The target is a putative PIN family toxin component of a toxin-antitoxin system from the Terrabacteria group.

Target sequence: MKVVADTNVLVSAFIFPGGAPEAFYRLVFERRIELVSSRPLLAELGRVLCDKFDWEPQRAQRALEQIVRLADIVDPSECVADVEADHDDNRVLEAAAEGGVDMIVSGDRHLLELGSWRGIPVQAPAAFLARRSQDRA

Starting minibinder sequence: MPTREFEVQGQEYRVELEEEDGRLRIKATNKTTGEVKEKLLSPSYIEELKKNGITLEDFVKDPRAMVSLAATVGFPIDDSALQFEQMQ

Predicted complex (target, then binder):
């Protein structure tokens, strides 16, 4: 299964252990699911960790390097503008399209309100984990 | 006052948390050396805790989060491996 995650899911995984975002990222780390990312998404994650959560640049860089080792890094060719209220949500959608993902994992209300995008379901981390527990071991 | 003690890399720490004007204040003490670091962090910590319904008393109970905060205020702690345990 290939997935893309919005930036706040990854931020929450790093900042607030013990929650659904961390449990989601652990599946990526264990290579139980394949994460798709892109240079714009990685850049956003680095900015948020440093600017909003006071991380030193080198510490943020180490987190980004971990993701680069785990994820399929795509280079979106299509410019998506489907979410007018949040340009960063469009960066998630662009990576989803380029990566051919099976699911978008997001806690953002704009993405969640779509329900699905181009046939790709959008789920919160907790909903993704709950559904996965029911469908398999 | 939410407070947690923990051990990492052979040293004992104490972290004390306080909300000050919408920001998270952390006071971290290396109990082994006596060194103290205190920092008023950005509003984003409090904003995210409130969004998730997490109190400071709940937050302080997670030693991995407290190790991360001690590293954030400048103690020489390598927290990347502790936060996302190596899966072998």
């Amino acid at each position: 299964m290939k997935v893309v995650a919005d930036t706040n899911v990854l931020v929450s995984a790093f900042i607030f252990p013990g929650g659904a975002p961390e449990a989601f990222y652990r599946l990526v780390f264990e290579r139980r699911i394949e994460l798709v990312s892109s240079r714009p998404l990685l850049a956003e994650l680095g900015r948020v960790l440093c600017d909003k959560f006071d991380w030193e640049p080198q510490r943020a860089q180490r987190a980004l390097e971990q993701i680069v080792r785990l994820a399929d890094i795509v280079d979106p060719s299509e410019c998506v503008a489907d979410v007018e209220a949040d340009h960063d949500d469009n960066r998630v959608l662009e990576a989803a399209a380029e990566g051919g993902v099976d699911m978008i994992v997001s806690g953002d209300r704009h993405l969640l309100e779509l329900g699905s995008w181009r046939g790709i379901p959008v789920q919160a981390p907790a909903a993704f984990l709950a559904r996965r527990s029911q469908d398999r071991a | 006052m939410p407070t947690r003690e923990f051990e990492v890399q052979g040293q004992e720490y104490r972290v004390e948390l306080e909300e000050e004007d919408g920001r998270l204040r952390i006071k971290a003490t290396n109990k082994t050396t006596g060194e103290v670091k205190e920092k008023l962090l950005s509003p984003s910590y409090i904003e995210e805790l409130k969004k998730n319904g997490i109190t400071l008393e709940d937050f302080v109970k997670d030693p991995r989060a407290m190790v991360s905060l001690a590293a954030t205020v400048g103690f020489p702690i390598d927290d990347s491996a502790l936060q996302f345990e190596q899966m072998q």

All structures and effects on binding described here are computed, so they are presumably sensible estimates but are not measurements.

The first variant changes binder Arg64 to Lys in helix 3. The arginine rests against target Pro17 and forms a salt bridge with target Glu22, close to the like charge of target Arg26. Might this variant be expected to bind more poorly?

Prediction: No; binding should be similar. Lysine keeps the positive charge and all three relationships, which probably explains the tie. Binder Ala81 also meets target Phe14, but the starting design remains the parent sequence.

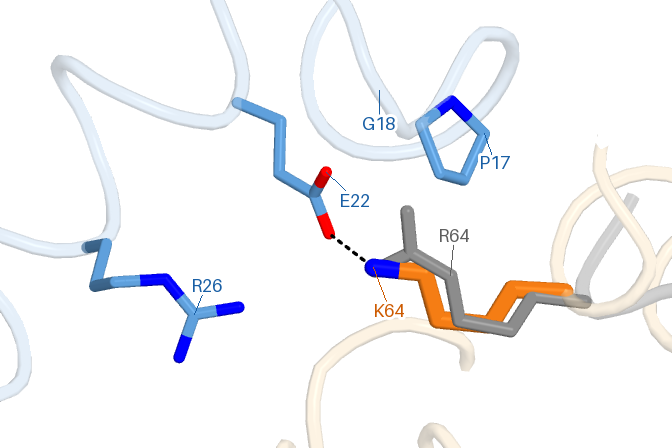
Arg64 to Lys, with the old side chain in gray, the new one in orange, and target Pro17, Gly18, Glu22 and Arg26 in blue. Throughout, dashed lines are the polar contacts of just the one model drawn; the text follows the consensus of the predictions, so the two can differ.

Binder Leu41, in a loop, lies against target Asp54. Evaluate Leu41 to Tyr: better binder, worse binder, or equivalent?

Prediction: Worse binder, and the mutation is dropped. The complex cannot be modelled reliably, so the new contacts are unknown. The larger, stiffer ring may fit poorly where leucine sat.

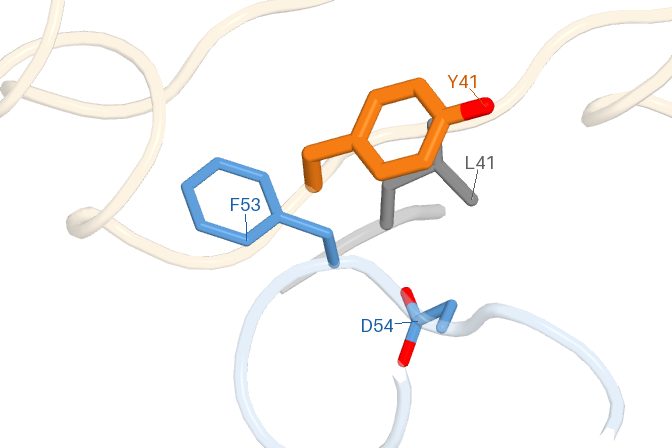
Leu41 to Tyr, beside target Phe53 and Asp54.

Binder Met87, in the loop at the chain's end, has no consistent contact with the target. Suppose Met87 to Ala were introduced. What would happen to binding?

Prediction: Probably little change at all. Alanine finds no lasting partner either, so shortening this side chain appears to cost nothing. Binder Glu85 gains contact with target Phe29 without evident benefit, and the parent sequence stands.

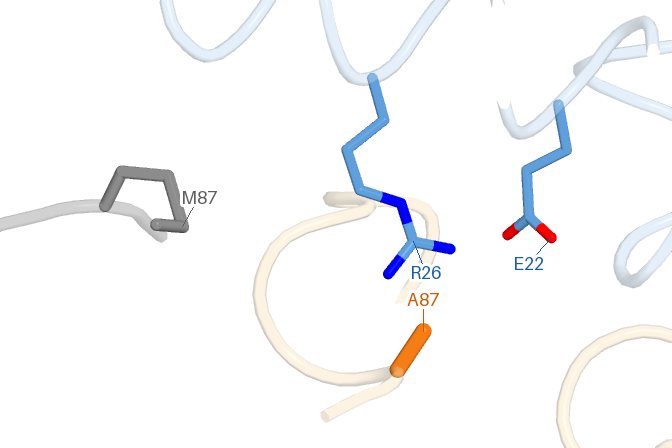
Met87 to Ala, with the old binder overlaid on the new pose and target Glu22 and Arg26 drawn.

In helix 1, binder Tyr45 touches target Ile15 and Phe53 and hydrogen bonds to the latter's backbone. Does Tyr45 to Phe strengthen or weaken the complex?

Prediction: It does neither, so tyrosine stays. Phenylalanine loses the hydrogen bond and sits against target Phe16 and Phe53. Elsewhere, binder Lys39 bonds to the backbone of target Asp54 and pairs with target Glu56, binder Asn52 meets target Phe16, and binder Ser44 leaves target Phe53. The ring may matter more than its hydroxyl, or the gains may offset the losses.

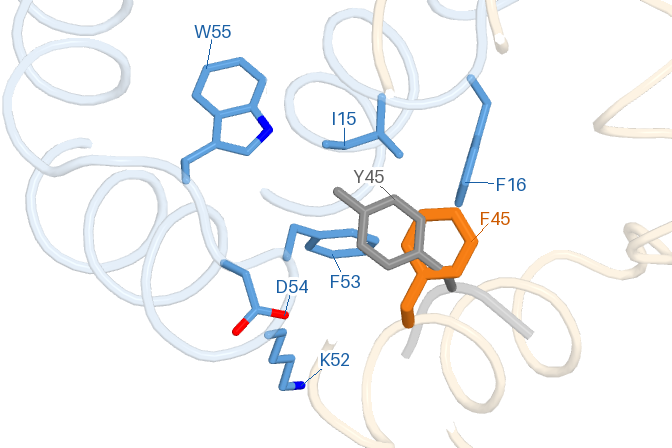
Tyr45 to Phe, among target residues including Ile15, Phe16 and Phe53.

Binder Leu49, also in helix 1, leans on target Phe16. Answer with up, down, or flat: how does Leu49 to Ile affect binding?

Prediction: Flat. Isoleucine reaches the same ring, which seems to accept either branching pattern in a hydrophobic side chain of this size. The parent sequence keeps leucine.

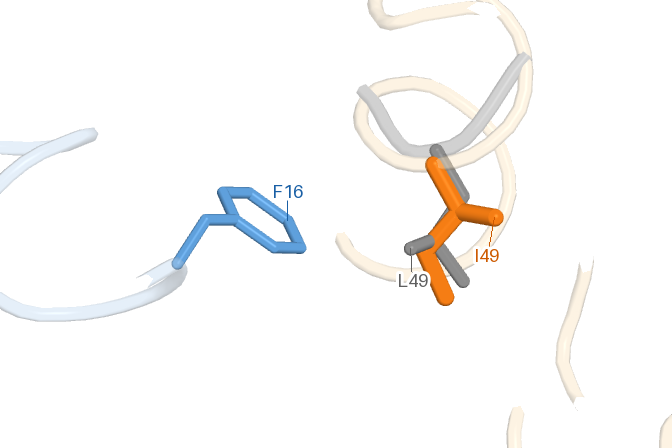
Leu49 to Ile, next to target Phe16.

Binder Phe84, in the terminal loop, lies across Glu22 and Tyr25 on a target helix. Might the Phe84 to Ile variant be expected to bind more poorly?

Prediction: No; similar binding is expected. Isoleucine contacts target Phe29 instead, plausibly trading one patch of buried surface for another. The mutation is not carried forward.

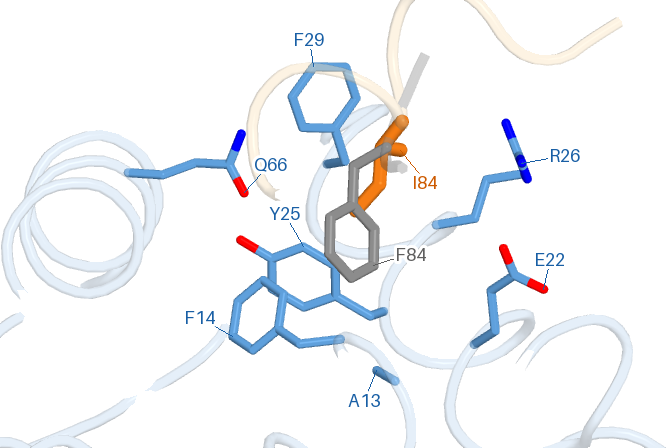
Phe84 to Ile, with target residues including Glu22, Tyr25 and Phe29.

Binder Leu41 touches target Asp54, binder Ser42 hydrogen bonds with target Lys52 and Asp54, and binder Tyr45 engages target Ile15 and Phe53. Evaluate Leu41 to Lys, Ser42 to Met and Tyr45 to His together: better binder, worse binder, or equivalent?

Prediction: A far worse binder, and none of the mutations is kept. No trustworthy arrangement of the complex emerges. Changing these neighbors together may disrupt the fit along target residues 52 to 54, but the blame cannot be assigned to any one of them.

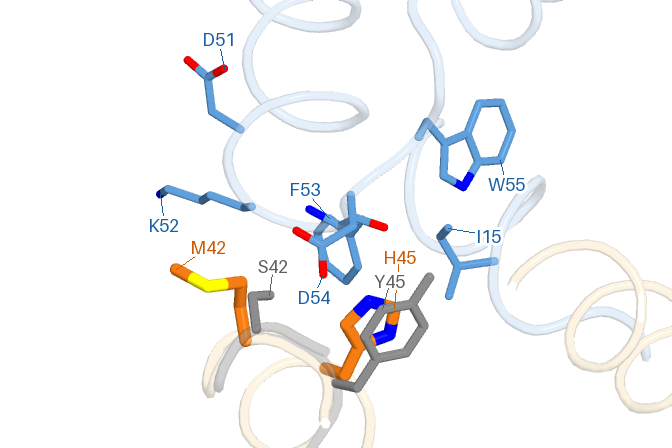
Tyr45 to His and Ser42 to Met, with target Ile15 and Asp51 through Trp55.

Binder Arg64 contacts target Pro17 and Glu22, while binder Glu85 only grazes target Phe29. Binder Thr72, in helix 3, touches target Asp54 and hydrogen bonds to target Arg59. Suppose Arg64 to Lys, Thr72 to Asp and Glu85 to Gln were introduced together. What would happen to binding?

Prediction: It would probably weaken greatly, so the parent sequence is unchanged. The binder's placement is too uncertain to read contacts from. Since the lysine is tolerated alone, one suspect is repulsion between the new aspartate and target Asp54, although this variant does not isolate it.

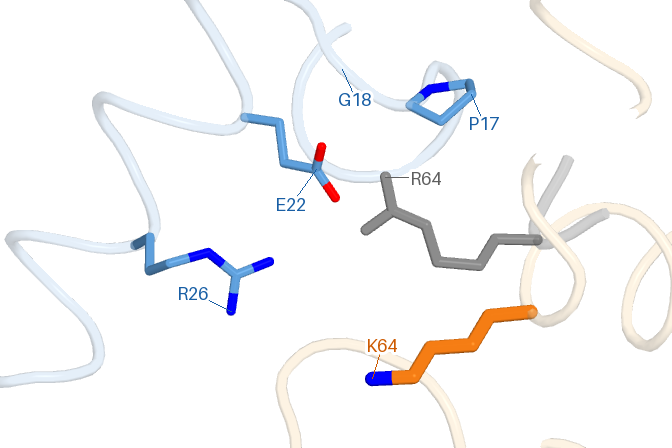
Arg64 to Lys from the combined variant, with target Pro17, Gly18, Glu22 and Arg26.

Binder Ser42, in the loop before helix 1, hydrogen bonds to the backbone of target Lys52 and uses its own backbone to bond with target Asp54. Does Ser42 to Asn strengthen or weaken the complex?

Prediction: It strengthens it, and this variant becomes the parent sequence. Asparagine bonds to the backbone of target Asp51, lies against target Lys52 and preserves the link to target Asp54. Binder Asp79 also settles against target Arg59. The longer amide side chain may reach a better-placed backbone partner while covering more surface.

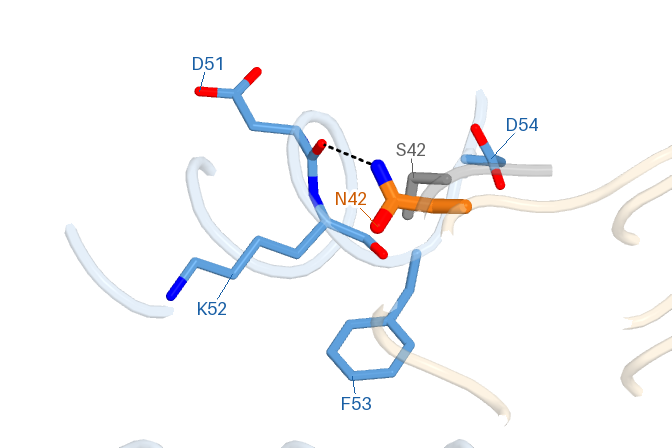
Ser42 to Asn, alongside target Asp51, Lys52, Phe53 and Asp54.

Binder Ala65, in helix 3, sits against target Pro17. Up, down, or flat: how does Ala65 to Leu affect binding?

Prediction: Down, so alanine is retained. Leucine still touches the proline, but binder Asp62 loses its contact there and binder Leu82 parts from target Phe14. Extra bulk in a snug spot probably pushes neighboring surfaces apart.

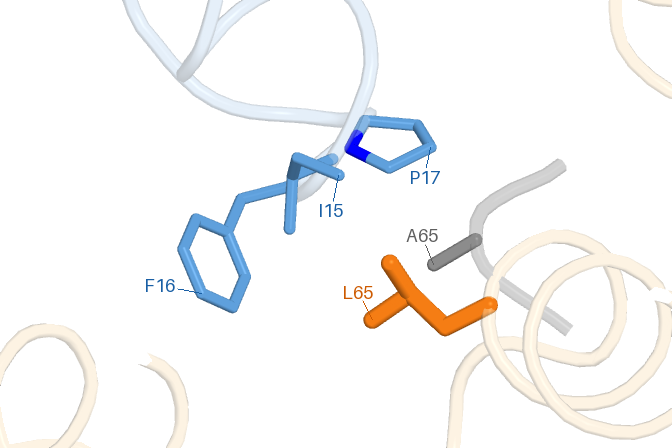
Ala65 to Leu, with target Ile15, Phe16 and Pro17.

Binder Thr72 rests on target Asp54 and hydrogen bonds to target Arg59. Might the Thr72 to Leu variant be expected to bind more poorly?

Prediction: No; binding should be about the same. Leucine gives up the hydrogen bond but stays against target Asp54, suggesting that filling this space can be enough. Threonine remains in the parent sequence.

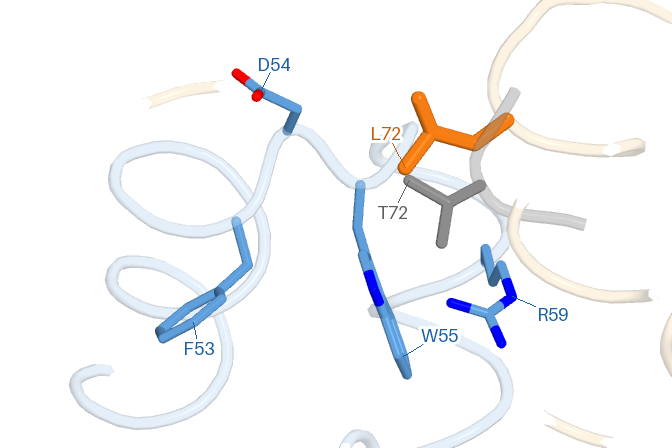
Thr72 to Leu, with target Phe53, Asp54, Trp55 and Arg59.

In the current parent sequence, binder Phe84 contacts target Glu22, Tyr25, Arg26 and Phe29. Evaluate Phe84 to Trp: better binder, worse binder, or equivalent?

Prediction: Equivalent, and it is not adopted. Tryptophan keeps target Tyr25 and Phe29 while exchanging the other partners for target Phe14 and Gln66. The larger ring apparently shifts the contact patch without improving it.

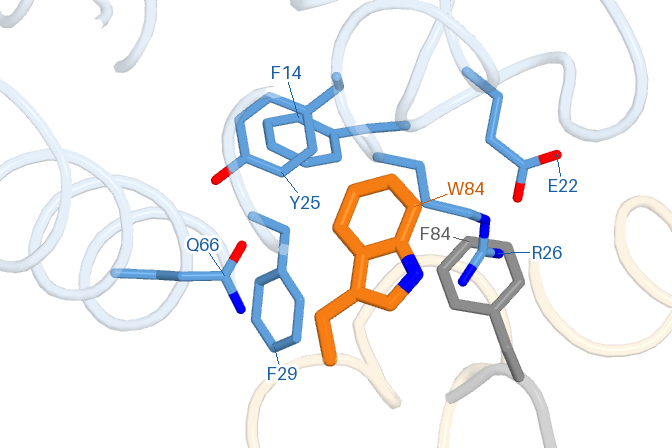
Phe84 to Trp, with the old binder overlaid on the new pose near target Phe14, Tyr25, Phe29 and Gln66.

Suppose Thr72 to Ser were introduced into the binder, removing a methyl group from the residue that meets target Asp54 and Arg59. What would happen to binding?

Prediction: It would probably weaken, so threonine stays. Serine holds no consistent contact, binder Tyr45 slips off target Ile15, and binder Asp79 no longer nestles against target Arg59. Given that leucine is tolerated, nonpolar bulk seems more useful here than a hydroxyl alone.

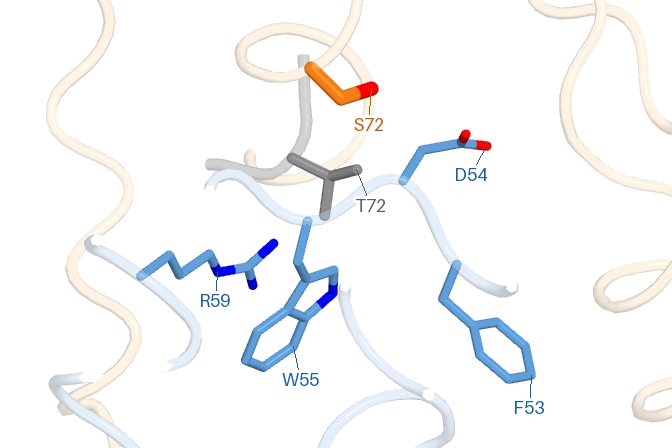
Thr72 to Ser, with target Phe53, Asp54, Trp55 and Arg59.

Binder Phe84 still spans target Glu22, Tyr25, Arg26 and Phe29. Does Phe84 to Pro strengthen or weaken the complex?

Prediction: It strengthens it, and proline joins Asn42 in the parent sequence. The smaller ring touches target Glu22, Tyr25 and Phe29 and adds no new partner, so contacts alone do not explain the gain. Proline restricts the backbone and might steady this loop.

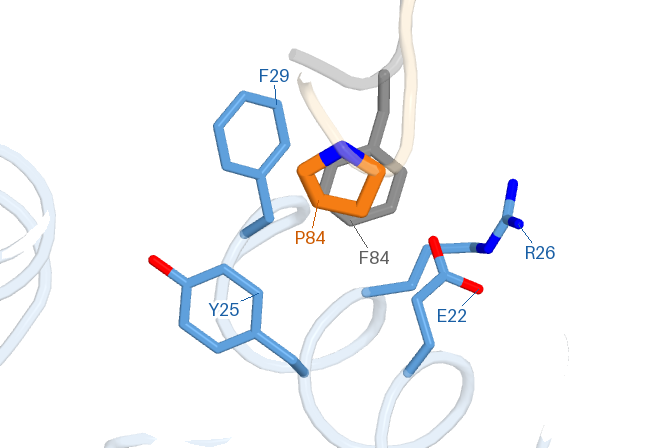
Phe84 to Pro, facing target Glu22, Tyr25, Arg26 and Phe29.

Binder Arg64 lies on target Pro17 and pairs with target Glu22, with positively charged target Arg26 nearby. Answer with up, down, or flat: how does Arg64 to Leu affect binding?

Prediction: Sharply down, and the mutation is discarded. Leucine makes no stable contact, and binder Pro84 loses target Phe29. Losing the salt bridge and the contact with target Pro17 probably costs much more than is gained by removing the repulsion.

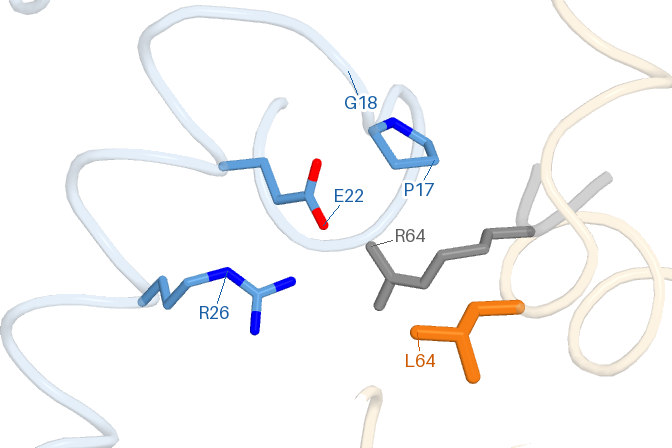
Arg64 to Leu, with target Pro17, Gly18, Glu22 and Arg26.

Binder Glu48, in helix 1, lies against the rings of target Phe16 and Phe53. Might the Glu48 to Lys variant be expected to bind more poorly?

Prediction: Yes, poorer binding is expected, and glutamate stays. Lysine keeps both ring contacts and adds hydrogen bonds to target Asn8 and Ser12. However, binder Ala65 loses target Pro17 and binder Pro84 loses target Tyr25. The new bonds may come at the price of a poorer fit elsewhere.

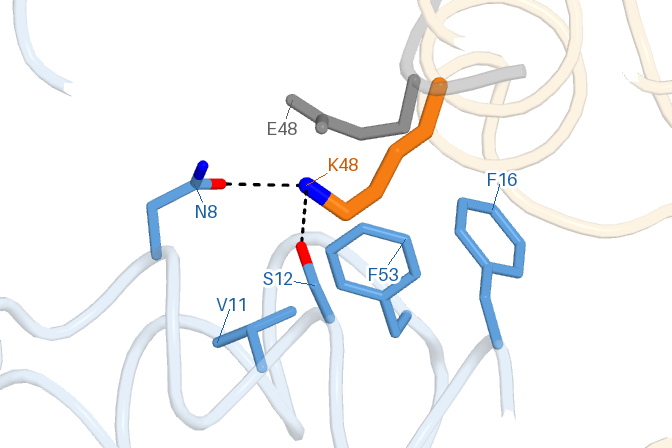
Glu48 to Lys, with target Asn8, Val11, Ser12, Phe16 and Phe53.

Binder Asn52, in helix 1, only brushes target Phe16, and binder Asp62, in a loop, skims target Pro17 and Gly18. Binder Pro84 contacts target Glu22, Tyr25 and Phe29. Evaluate Asn52 to Lys, Asp62 to Ser and Pro84 to Phe together: better binder, worse binder, or equivalent?

Prediction: Better binder, and all three enter the parent sequence. Binder Lys52 hydrogen bonds to target Ser12 and lies along target Phe16, which binder Tyr45 now also reaches. Binder Ser62 hardly meets target Pro17, while the restored phenylalanine adds target Phe14 and Arg26. A salt bridge between binder Asp79 and target Arg62 is lost. Lysine's long stem and polar tip plausibly suit a ring beside a serine, but no single mutation can be credited.

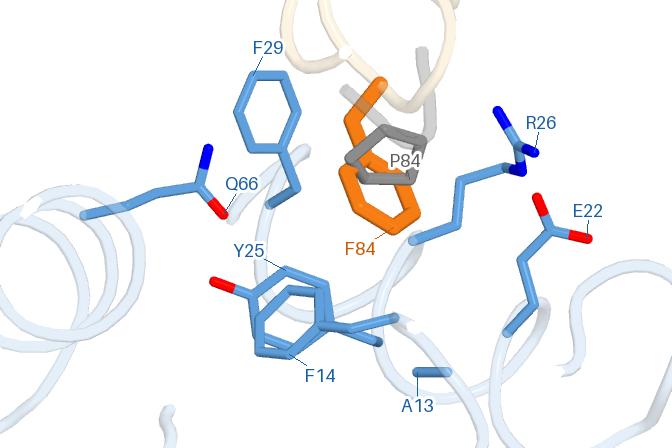
Pro84 to Phe, with target residues including Phe14, Glu22, Tyr25, Arg26 and Phe29.

Binder Phe84 now covers target Phe14, Glu22, Tyr25, Arg26 and Phe29. Suppose Phe84 to Asn were introduced. What would happen to binding?

Prediction: Probably little change, and phenylalanine is kept. Asparagine has no persistent partner on the target, so the contacts do not account for the tie. The ring's broad footprint may contribute less than its size suggests.

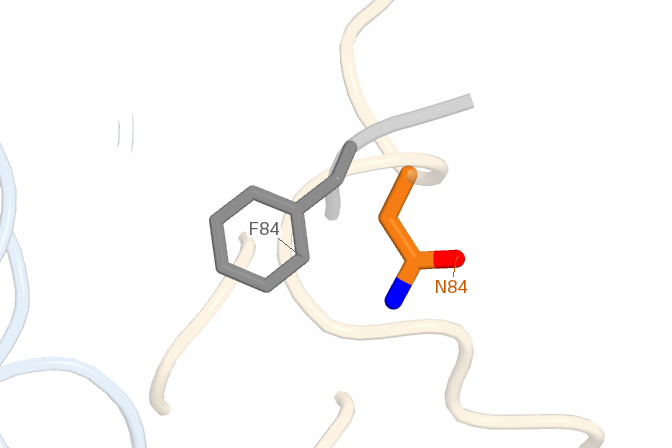
Phe84 to Asn, with the old binder overlaid on the new pose and no target residue near enough to draw.

Binder Arg64 continues to touch target Pro17 and pair with target Glu22, close to target Arg26. In this parent sequence, does Arg64 to Lys strengthen or weaken the complex?

Prediction: It strengthens it, and the mutation is kept. Lysine preserves the proline contact and the salt bridge, this time without sitting near target Arg26. Binder Ala81 gains target Phe14, and binder Leu82 gains target Phe14 and Ala63. Reduced repulsion and a better-seated loop may explain the benefit. In the starting design, where this mutation is neutral, the like charges stay close, so its value appears to depend on the surrounding sequence.

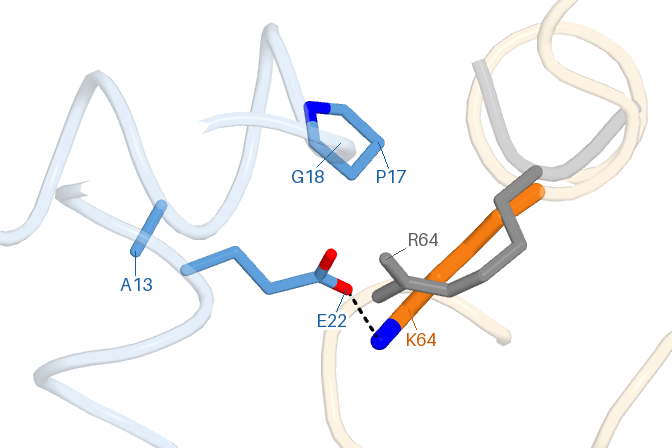
Arg64 to Lys, with target Ala13, Pro17, Gly18 and Glu22.

This last variant is the best overall. It carries Ser42 to Asn, Asn52 to Lys, Asp62 to Ser and Arg64 to Lys, and is predicted to bind far better than the starting design, with a confidently modelled interface.

Final sequence: MPTREFEVQGQEYRVELEEEDGRLRIKATNKTTGEVKEKLLNPSYIEELKKKGITLEDFVKSPKAMVSLAATVGFPIDDSALQFEQMQ

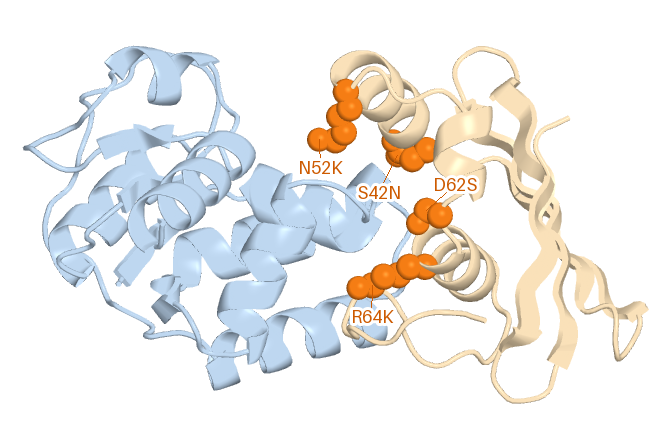
The whole final complex, with the target in pale blue, the binder in pale orange and side chains that differ from the start as orange spheres.

The predictions favor a binder that covers target Phe16, Pro17 and Phe53 while hydrogen bonding along target residues 51 to 54. On the binder, that means asparagine at 42, an aromatic ring at 45, an aliphatic side chain at 49 and a small one at 65, with Leu41 and Glu48 retained. Binder Ser44, Phe59, Ser68 and Asp79 also make modelled contacts, though their alternatives are untested.

Binder position 64 favors a positive charge facing target Glu22, preferably held clear of target Arg26. Position 72 favors an uncharged side chain with some bulk, such as threonine or leucine. Binder Lys52 and Ser62 are supported only as part of a combination. Position 84 accepts varied side chains, with proline helping in one background, and position 87 appears to matter little.

The predictions disfavor tyrosine at binder position 41, charge reversal at 48, leucine at 64 or 65, and serine at 72. More tentatively, they argue against placing an acid beside target Asp54 or remodelling binder positions 41, 42 and 45 at once.